The starting design was an 89-residue, arginine-rich minibinder that sat with its third and fourth helices against a DUF2478 domain-containing protein from Paracoccaceae. All structures here were computed, and every change in binding reflects how a structure prediction model rated that variant's interface, not an experiment.

Target sequence: MKLAYISQRGHGATGTCLTEAAEILTQAGVALQGTVTVPDPCIDPTCDMLIRVLPDGPVMRINQNLGSQSKGCRLDTGALEGVVMEVSRHGIGGRVMIVNKFGKLEAMGRGFVPLIAEALGAGTPVIVGVNAVNLPDLLSFAGDLGQELPPDPQMIANWALGQI

Starting binder: MSRRERKRLKRRLKRVIRRLREEGVSPKVLNKLENAFDNGRSIALETIILQLIRKMRNSRLRRELRRFLRDYLRFFRAERRRRRRRRRD

Structure prediction before any mutation:
């Protein structure tokens, strides 16, 4: 149907690309729902652990509270489910859904997967970020629904504009 | 064990497909639904069922579709947990 995915090597690259695409779409007057990443001044900004709920929702942290030797990129699955709940509260009725990352929780069939399916079922275009590790699961779950887009914010925005 | 549950879900899906056909749903949509189940296309399957529910006037069939989807997703997620544990081990 209207599912697109972006897979760009490098931590944070896909997230940054989608955040820029969301800015283009917002300036074009498109009502958005879903999530984008924002820069994290406290840990590696390439880890995609600070999430803004679109269009004007809160910024939420989804990594575990870690000690000095811990990696800041470890997912707090409870926090991620909290973001999913917040998207449900804030973003219903957008013309385009952006999901910053199809990750480990989504590969389990959880996380953002129900929101993606609900949006697709309603005819809403969905753009999903995914890394190489989780891409095979996204493709397996989506079957023929998904198409790859170049990791170019303007091209992503143009695709979304053509779907609405 | 998961093979047995999959077979039970498939039989339920076949009954649901029969009722959907009686409601006038096209063979193309019904084939896509069955194909999505058979191939583990969980996002595709959920999307198709939600599209049908949005258009469905028959409230009993809507409830059956919702129950089937809930049970399918529970089964699917359990299968994913087993696969992820094996990969790590």
């Amino acid at each position: 149907m209207k599912l697109a995915y972006i897979s760009q090597r490098g931590h944070g690259a896909t997230g940054t690309c989608l955040t820029e695409a969301a800015e283009i779409l917002t300036q074009a007057g498109v009502a958005l729902q879903g999530t984008v990443t924002v820069p994290d001044p406290c840990i590696d900004p390439t880890c995609d652990m600070l999430i803004r709920v679109l269009p004007d929702g809160p910024v939420m942290r989804i990594n575990q509270n870690l000690g000095s030797q811990s990696k800041g990129c470890r997912l707090d699955t409870g926090a991620l489910e909290g973001v999913v709940m917040e998207v449900s509260r804030h973003g219903i009725g957008g013309r385009v859904m952006i999901v910053n990352k199809f990750g480990k929780l989504e590969a389990m069939g959880r996380g953002f997967v129900p929101l993606i399916a609900e949006a697709l079922g309603a005819g809403t275009p969905v753009i999903v970020g995914v890394n190489a590790v989780n891409l095979p699961d996204l493709l397996s779950f989506a079957g023929d629904l998904g198409q790859e887009l170049p990791p170019d914010p303007q091209m992503i925005a143009n695709w979304a504009l053509g779907q609405i | 064990m998961s093979r047995r549950e999959r077979k039970r879900l498939k039989r339920r899906l076949k009954r649901v497909i029969r009722r959907l056909r009686e409601e006038g749903v096209s063979p193309k949509v019904l084939n896509k639904l069955e194909n999505a189940f058979d191939n583990g296309r969980s996002i595709a399957l959920e999307t198709i069922i939600l599209q049908l529910i949005r258009k469905m006037r028959n409230s009993r069939l809507r409830r059956e579709l919702r129950r089937f989807l809930r049970d399918y997703l529970r089964f699917f997620r359990a299968e994913r947990r087993r696969r992820r544990r094996r990969r790590r081990d």

The start of the binder's helix 3 met the backbone of target F141, and the rest of that helix ran along the target from V113 to A122. Helix 4 lay against target A107 to R110 and the F141 side chain. Each design below was made from the best one so far, its parent. Swaps always name binder residues.

The first swap, L20A, shortened a helix 1 leucine that had no steady contact with the target. Predicted binding was essentially unchanged, and the parent stayed. The alanine was also off the interface, which probably explains why it mattered so little.

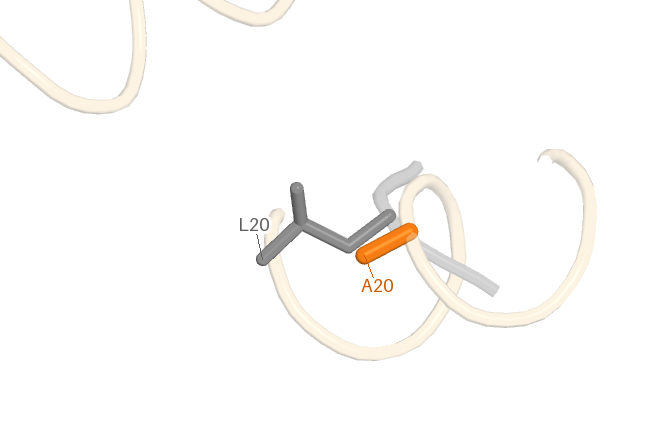
L20A, with no target residue near enough to draw; close-ups show the old side chain in gray, the new one in orange and target residues in blue. Throughout, dashed lines are the polar contacts of just the one model drawn; only those that persist from model to model count as bonds in the text.

The next design combined I43D, R54I, R80F and R84Q. In helix 3, I43 had rested against target V113 and F141, and R54 against A122. In helix 4, R84 had touched target M108, while R80 lay against M108 and F141, hydrogen-bonded to the A107 backbone and formed a salt bridge with D137. The set was predicted to impair binding severely and was dropped. The model could not place this binder with confidence. A charge in a greasy site and a lost salt bridge are both plausible causes, but the swaps cannot be separated.

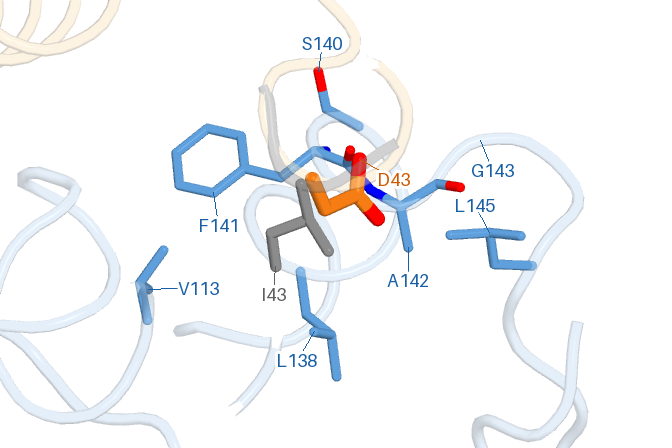
I43D laid onto the parent's pose, near target V113, L138, F141 and L145.

I43T changed that isoleucine alone, a residue that made a backbone hydrogen bond with target F141 besides its side-chain contacts. Predicted binding was far weaker, so the parent stood. No reliable pose emerged. Threonine is branched like isoleucine but smaller and polar, which suggests that this site needs more nonpolar surface.

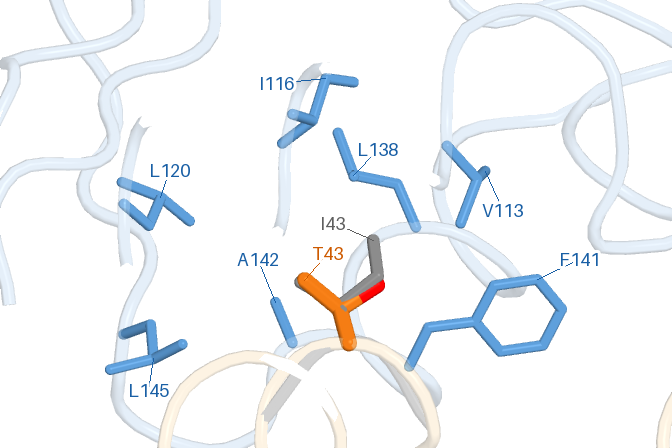
I43T laid onto the parent's pose, among target V113, I116, L120 and F141.

I43M put methionine in the same spot between target V113 and F141. It was predicted to be harmless, though no improvement, and was not kept. Methionine preserved the old contacts and also reached target I116 and A142. A flexible hydrophobic chain could apparently fill the site about as well as isoleucine.

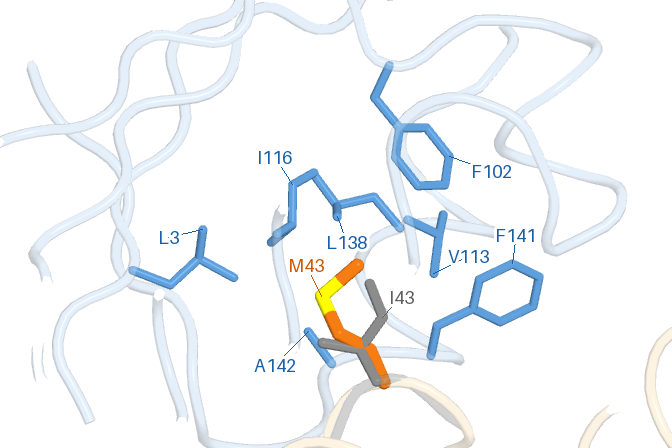
I43M with target V113, I116, F141 and A142.

R80Y replaced the helix 4 arginine that linked the target's A107 backbone with D137. The swap was computed to be strongly unfavorable and was discarded. Tyrosine still lay against target M108 and F141 and even hydrogen-bonded to D137, but the salt bridge and the bond to A107 were gone. Binder I43, R77 and R84 lost contacts too. A neutral ring probably could not do the job of arginine's charged tip, which can donate hydrogen bonds in several directions.

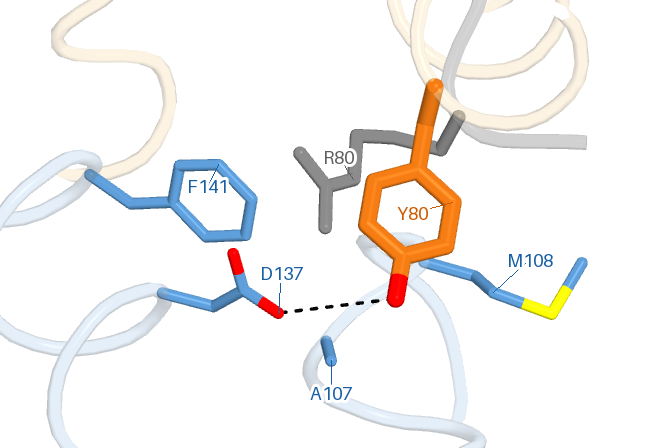
R80Y with target A107, M108, D137 and F141.

E46V swapped a helix 3 glutamate that leaned on target A117. Predicted binding fell sharply, and the parent remained. With the pose now uncertain, there were no contacts to interpret. Valine is short and branches next to the backbone, so it may have suited the helix poorly or failed to cover A117.

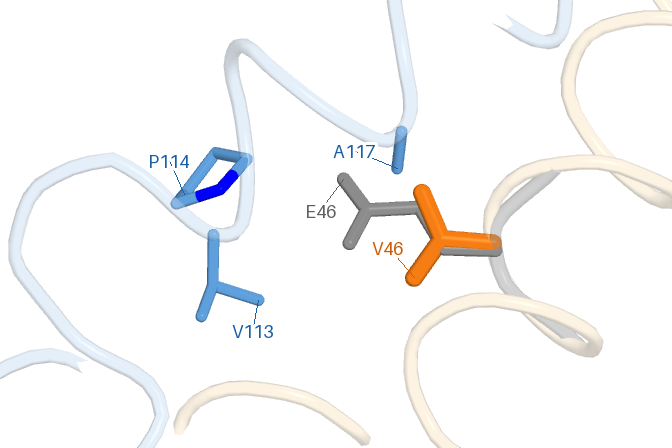
E46V near target V113, P114 and A117.

T47G removed the side chain of a helix 3 threonine that touched target L120. This was predicted to improve binding, and the design became the new parent. Glycine only grazed target M1, A117 and G121, and binder R41 lost its hydrogen bond to the target's S140 backbone, so the contacts do not explain the gain. One possibility is that the two helices nested more comfortably with no side chain between them.

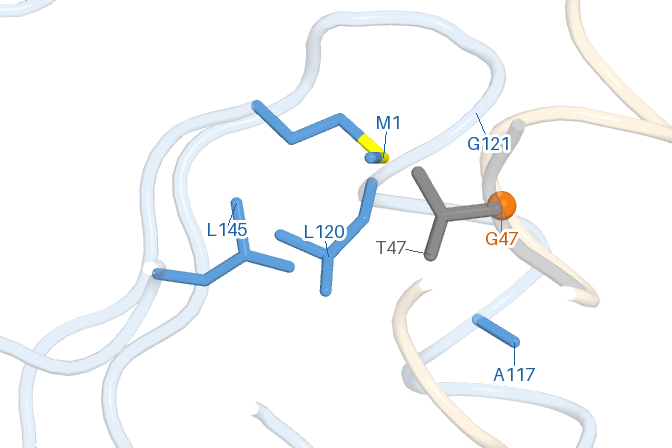
T47G with target M1, A117, L120 and G121.

R81A trimmed a helix 4 arginine that lay against target M108. Predicted binding held level, and the swap was not carried forward. Alanine just brushed M108, while binder R41 recovered its bond to S140. The arginine's contact seemed dispensable.

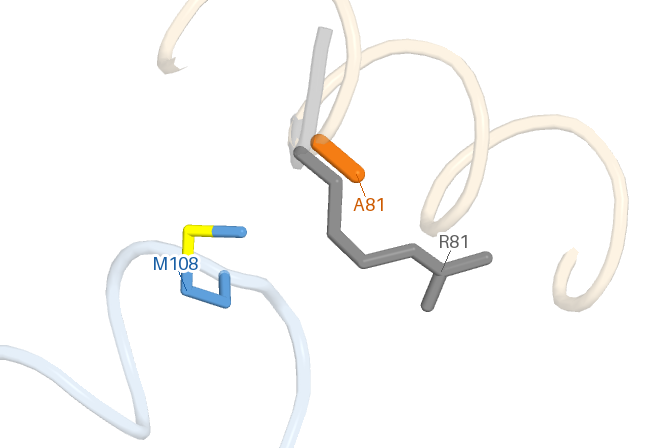
R81A beside target M108.

S42D changed the serine at the start of helix 3, whose backbone hydrogen-bonded to that of target F141. The swap was predicted to be very harmful and was left behind. The model found no convincing placement for the binder. Where two backbones come this close, a charged side chain may be hard to fit without shedding its surrounding water.

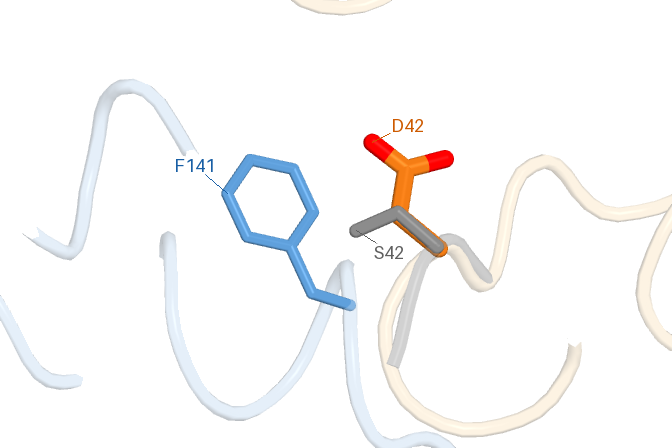
S42D beside target F141.

F76M replaced a helix 4 phenylalanine that rested on target F141. Predicted binding was much weaker, so the parent was kept. Methionine made no lasting contact, and the binder shifted: I43 slid from target V113 toward I116 and A117, and A44 lost its backbone bond with F141. A new salt bridge from binder R41 to target D144 did not make up the difference. The phenyl ring had probably helped to seat the whole binder.

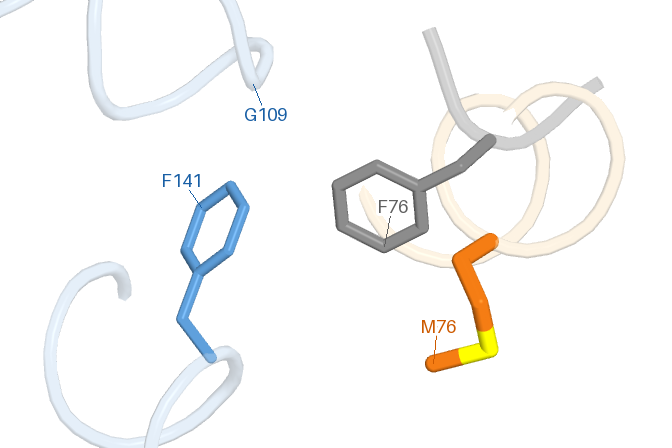
F76M with target G109 and F141.

R81K put lysine in place of the arginine against target M108. It was computed to be unfavorable and was not adopted. Lysine kept both the charge and the M108 contact, and binder R41 again regained its bond to S140. The contacts do not explain why lysine was costly where alanine had been tolerated.

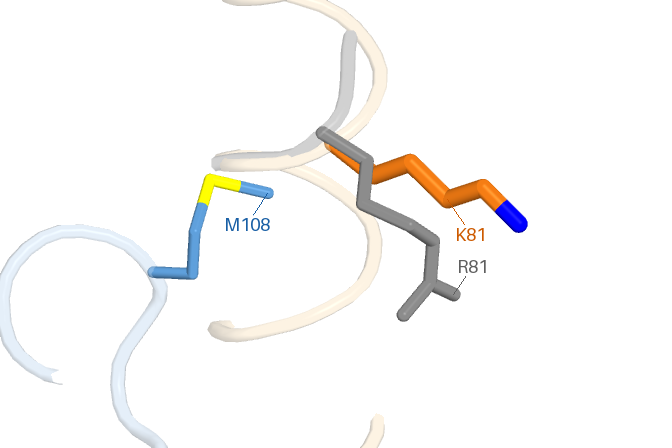
R81K beside target M108.

F76P exchanged the ring against target F141 for proline. The swap was predicted to impair binding badly, leaving the parent in place. No dependable pose was found. Proline removes the aromatic surface and cannot donate a backbone hydrogen bond, so it probably also disturbed helix 4.

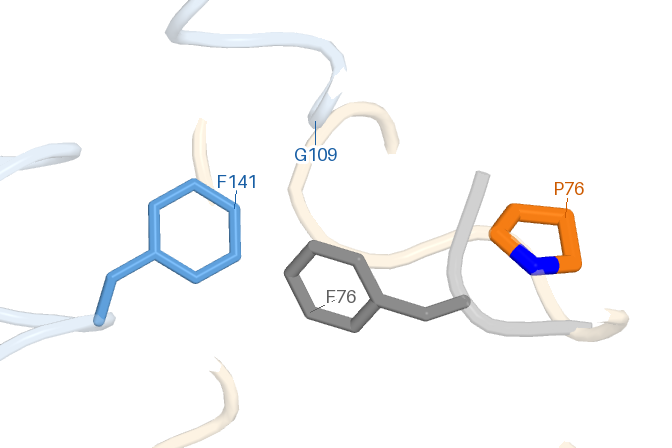
F76P with target G109 and F141.

R41K, I43F, L50M and R77K came together. R41, in the loop before helix 3, had touched target G143, I43 had met V113 and F141, L50 had leaned on E118, and R77 had hydrogen-bonded to the G109 backbone. Predicted binding dropped steeply, and none was kept. The binder's position became uncertain. Phenylalanine may have been too bulky at 43, or lysine a poor partner for G109, but neither was tested alone.

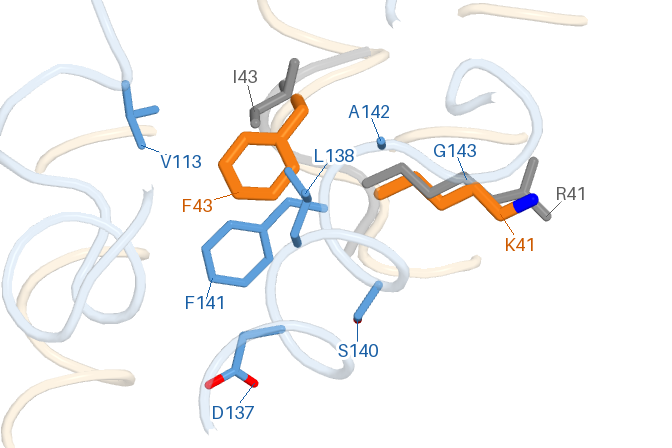
I43F and R41K laid onto the parent's pose, near target V113, S140, F141 and G143.

Another design joined G47Y, L50H, R80K and R88W. G47 had skimmed target M1, A117 and G121, L50 had touched E118, R80 had bridged A107 and D137, and R88 had sat near the like charge of K104. The combination was computed to be highly unfavorable and was dropped. It gave no trustworthy pose. Crowding at 47 and the loss of arginine at 80 would both fit earlier results, although no single swap can be blamed.

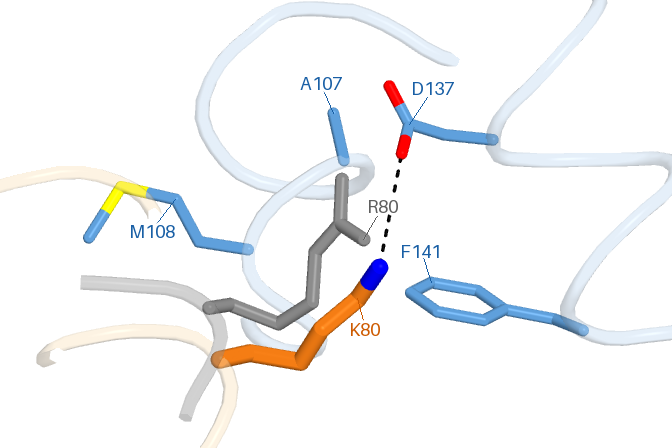
R80K with target A107, M108, D137 and F141.

R41Q, L50F, Q51D and R70G were then made together. R41 had touched target G143, L50 had met E118, and Q51 had reached M1 and G121, while R70 in helix 4 had no regular partner on the target. Predicted binding was stronger, and this design took over as parent. Q41 kept the G143 contact, F50 spread across A117 as well as E118, D51 touched only G121, and G70 stayed clear of the target. Binder I43 lost touch with V113. Broader cover from the phenyl ring could have helped, as could a lower positive charge, but the gain belongs to the set.

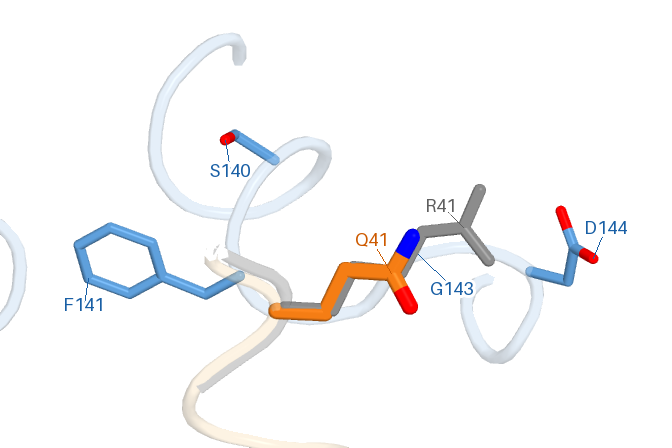
R41Q with target S140, F141, G143 and D144.

The next design carried G40L, E46K, F76W and R84Q. G40, in the loop, had brushed target S140 and F141, E46 had leaned on A117, F76 had covered G109 and F141, and R84 had touched M108 close to K104. Together they were predicted to be very harmful, and the parent stayed. K46 gained a salt bridge with target E118 and W76 reached M108, while L40 and Q84 made only glancing contact. Binder I43 picked up V113 and A117, but F50 lost A117 and R77 lost its hold on G109. The larger tryptophan may have displaced R77, though its effect was not isolated.

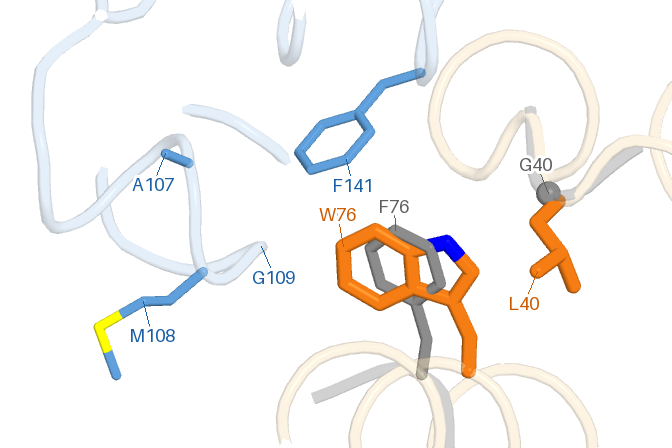
F76W and G40L with target A107, M108, G109 and F141.

E46M changed only the glutamate against target A117. The swap was predicted to be helpful and was kept. Methionine held the A117 contact, and binder L73 in helix 4 now met target P114. Since valine had also removed the charge, shape probably mattered too: a long, unbranched, nonpolar chain suits a helix and can lie across a small alanine.

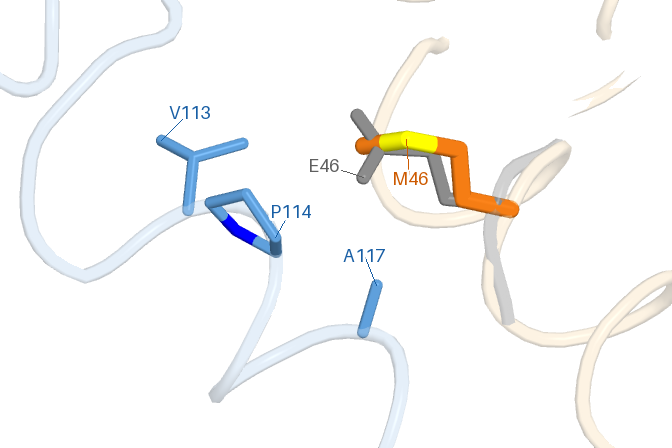
E46M near target V113, P114 and A117.

That design was the best overall. It carried R41Q, E46M, T47G, L50F, Q51D and R70G, and its predicted binding was far stronger than the starting design's, with a confidently modelled interface.

Final binder: MSRRERKRLKRRLKRVIRRLREEGVSPKVLNKLENAFDNGQSIALMGIIFDLIRKMRNSRLRRELRRFLGDYLRFFRAERRRRRRRRRD

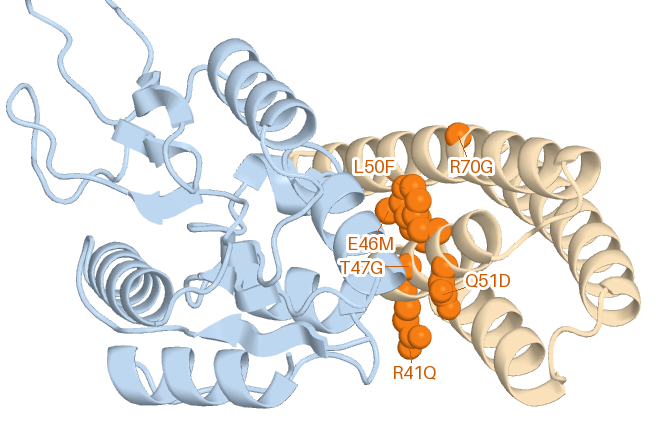
The final complex, with the target in pale blue, the binder in pale orange and side chains that differ from the start as orange spheres.

The predictions favor a binder built around target F141. Binder positions 42 to 44 hydrogen-bond to its backbone, with serine preferred to aspartate at 42, while isoleucine or methionine at 43 and phenylalanine at 76 flank its ring. Arginine is favored at 80, where it ties target A107 to D137. Arginine at 77 holds the G109 backbone, though it was never changed alone. Along the target helix bearing A117 and G121, the predictions favor methionine at 46 and glycine at 47, with phenylalanine at 50 supported only as part of a group. They argue against threonine at 43, valine at 46, methionine or proline at 76, tyrosine at 80 and lysine at 81, and against accepting a new contact at the cost of the hydrogen bonds to the target's backbone at A107, G109 and F141.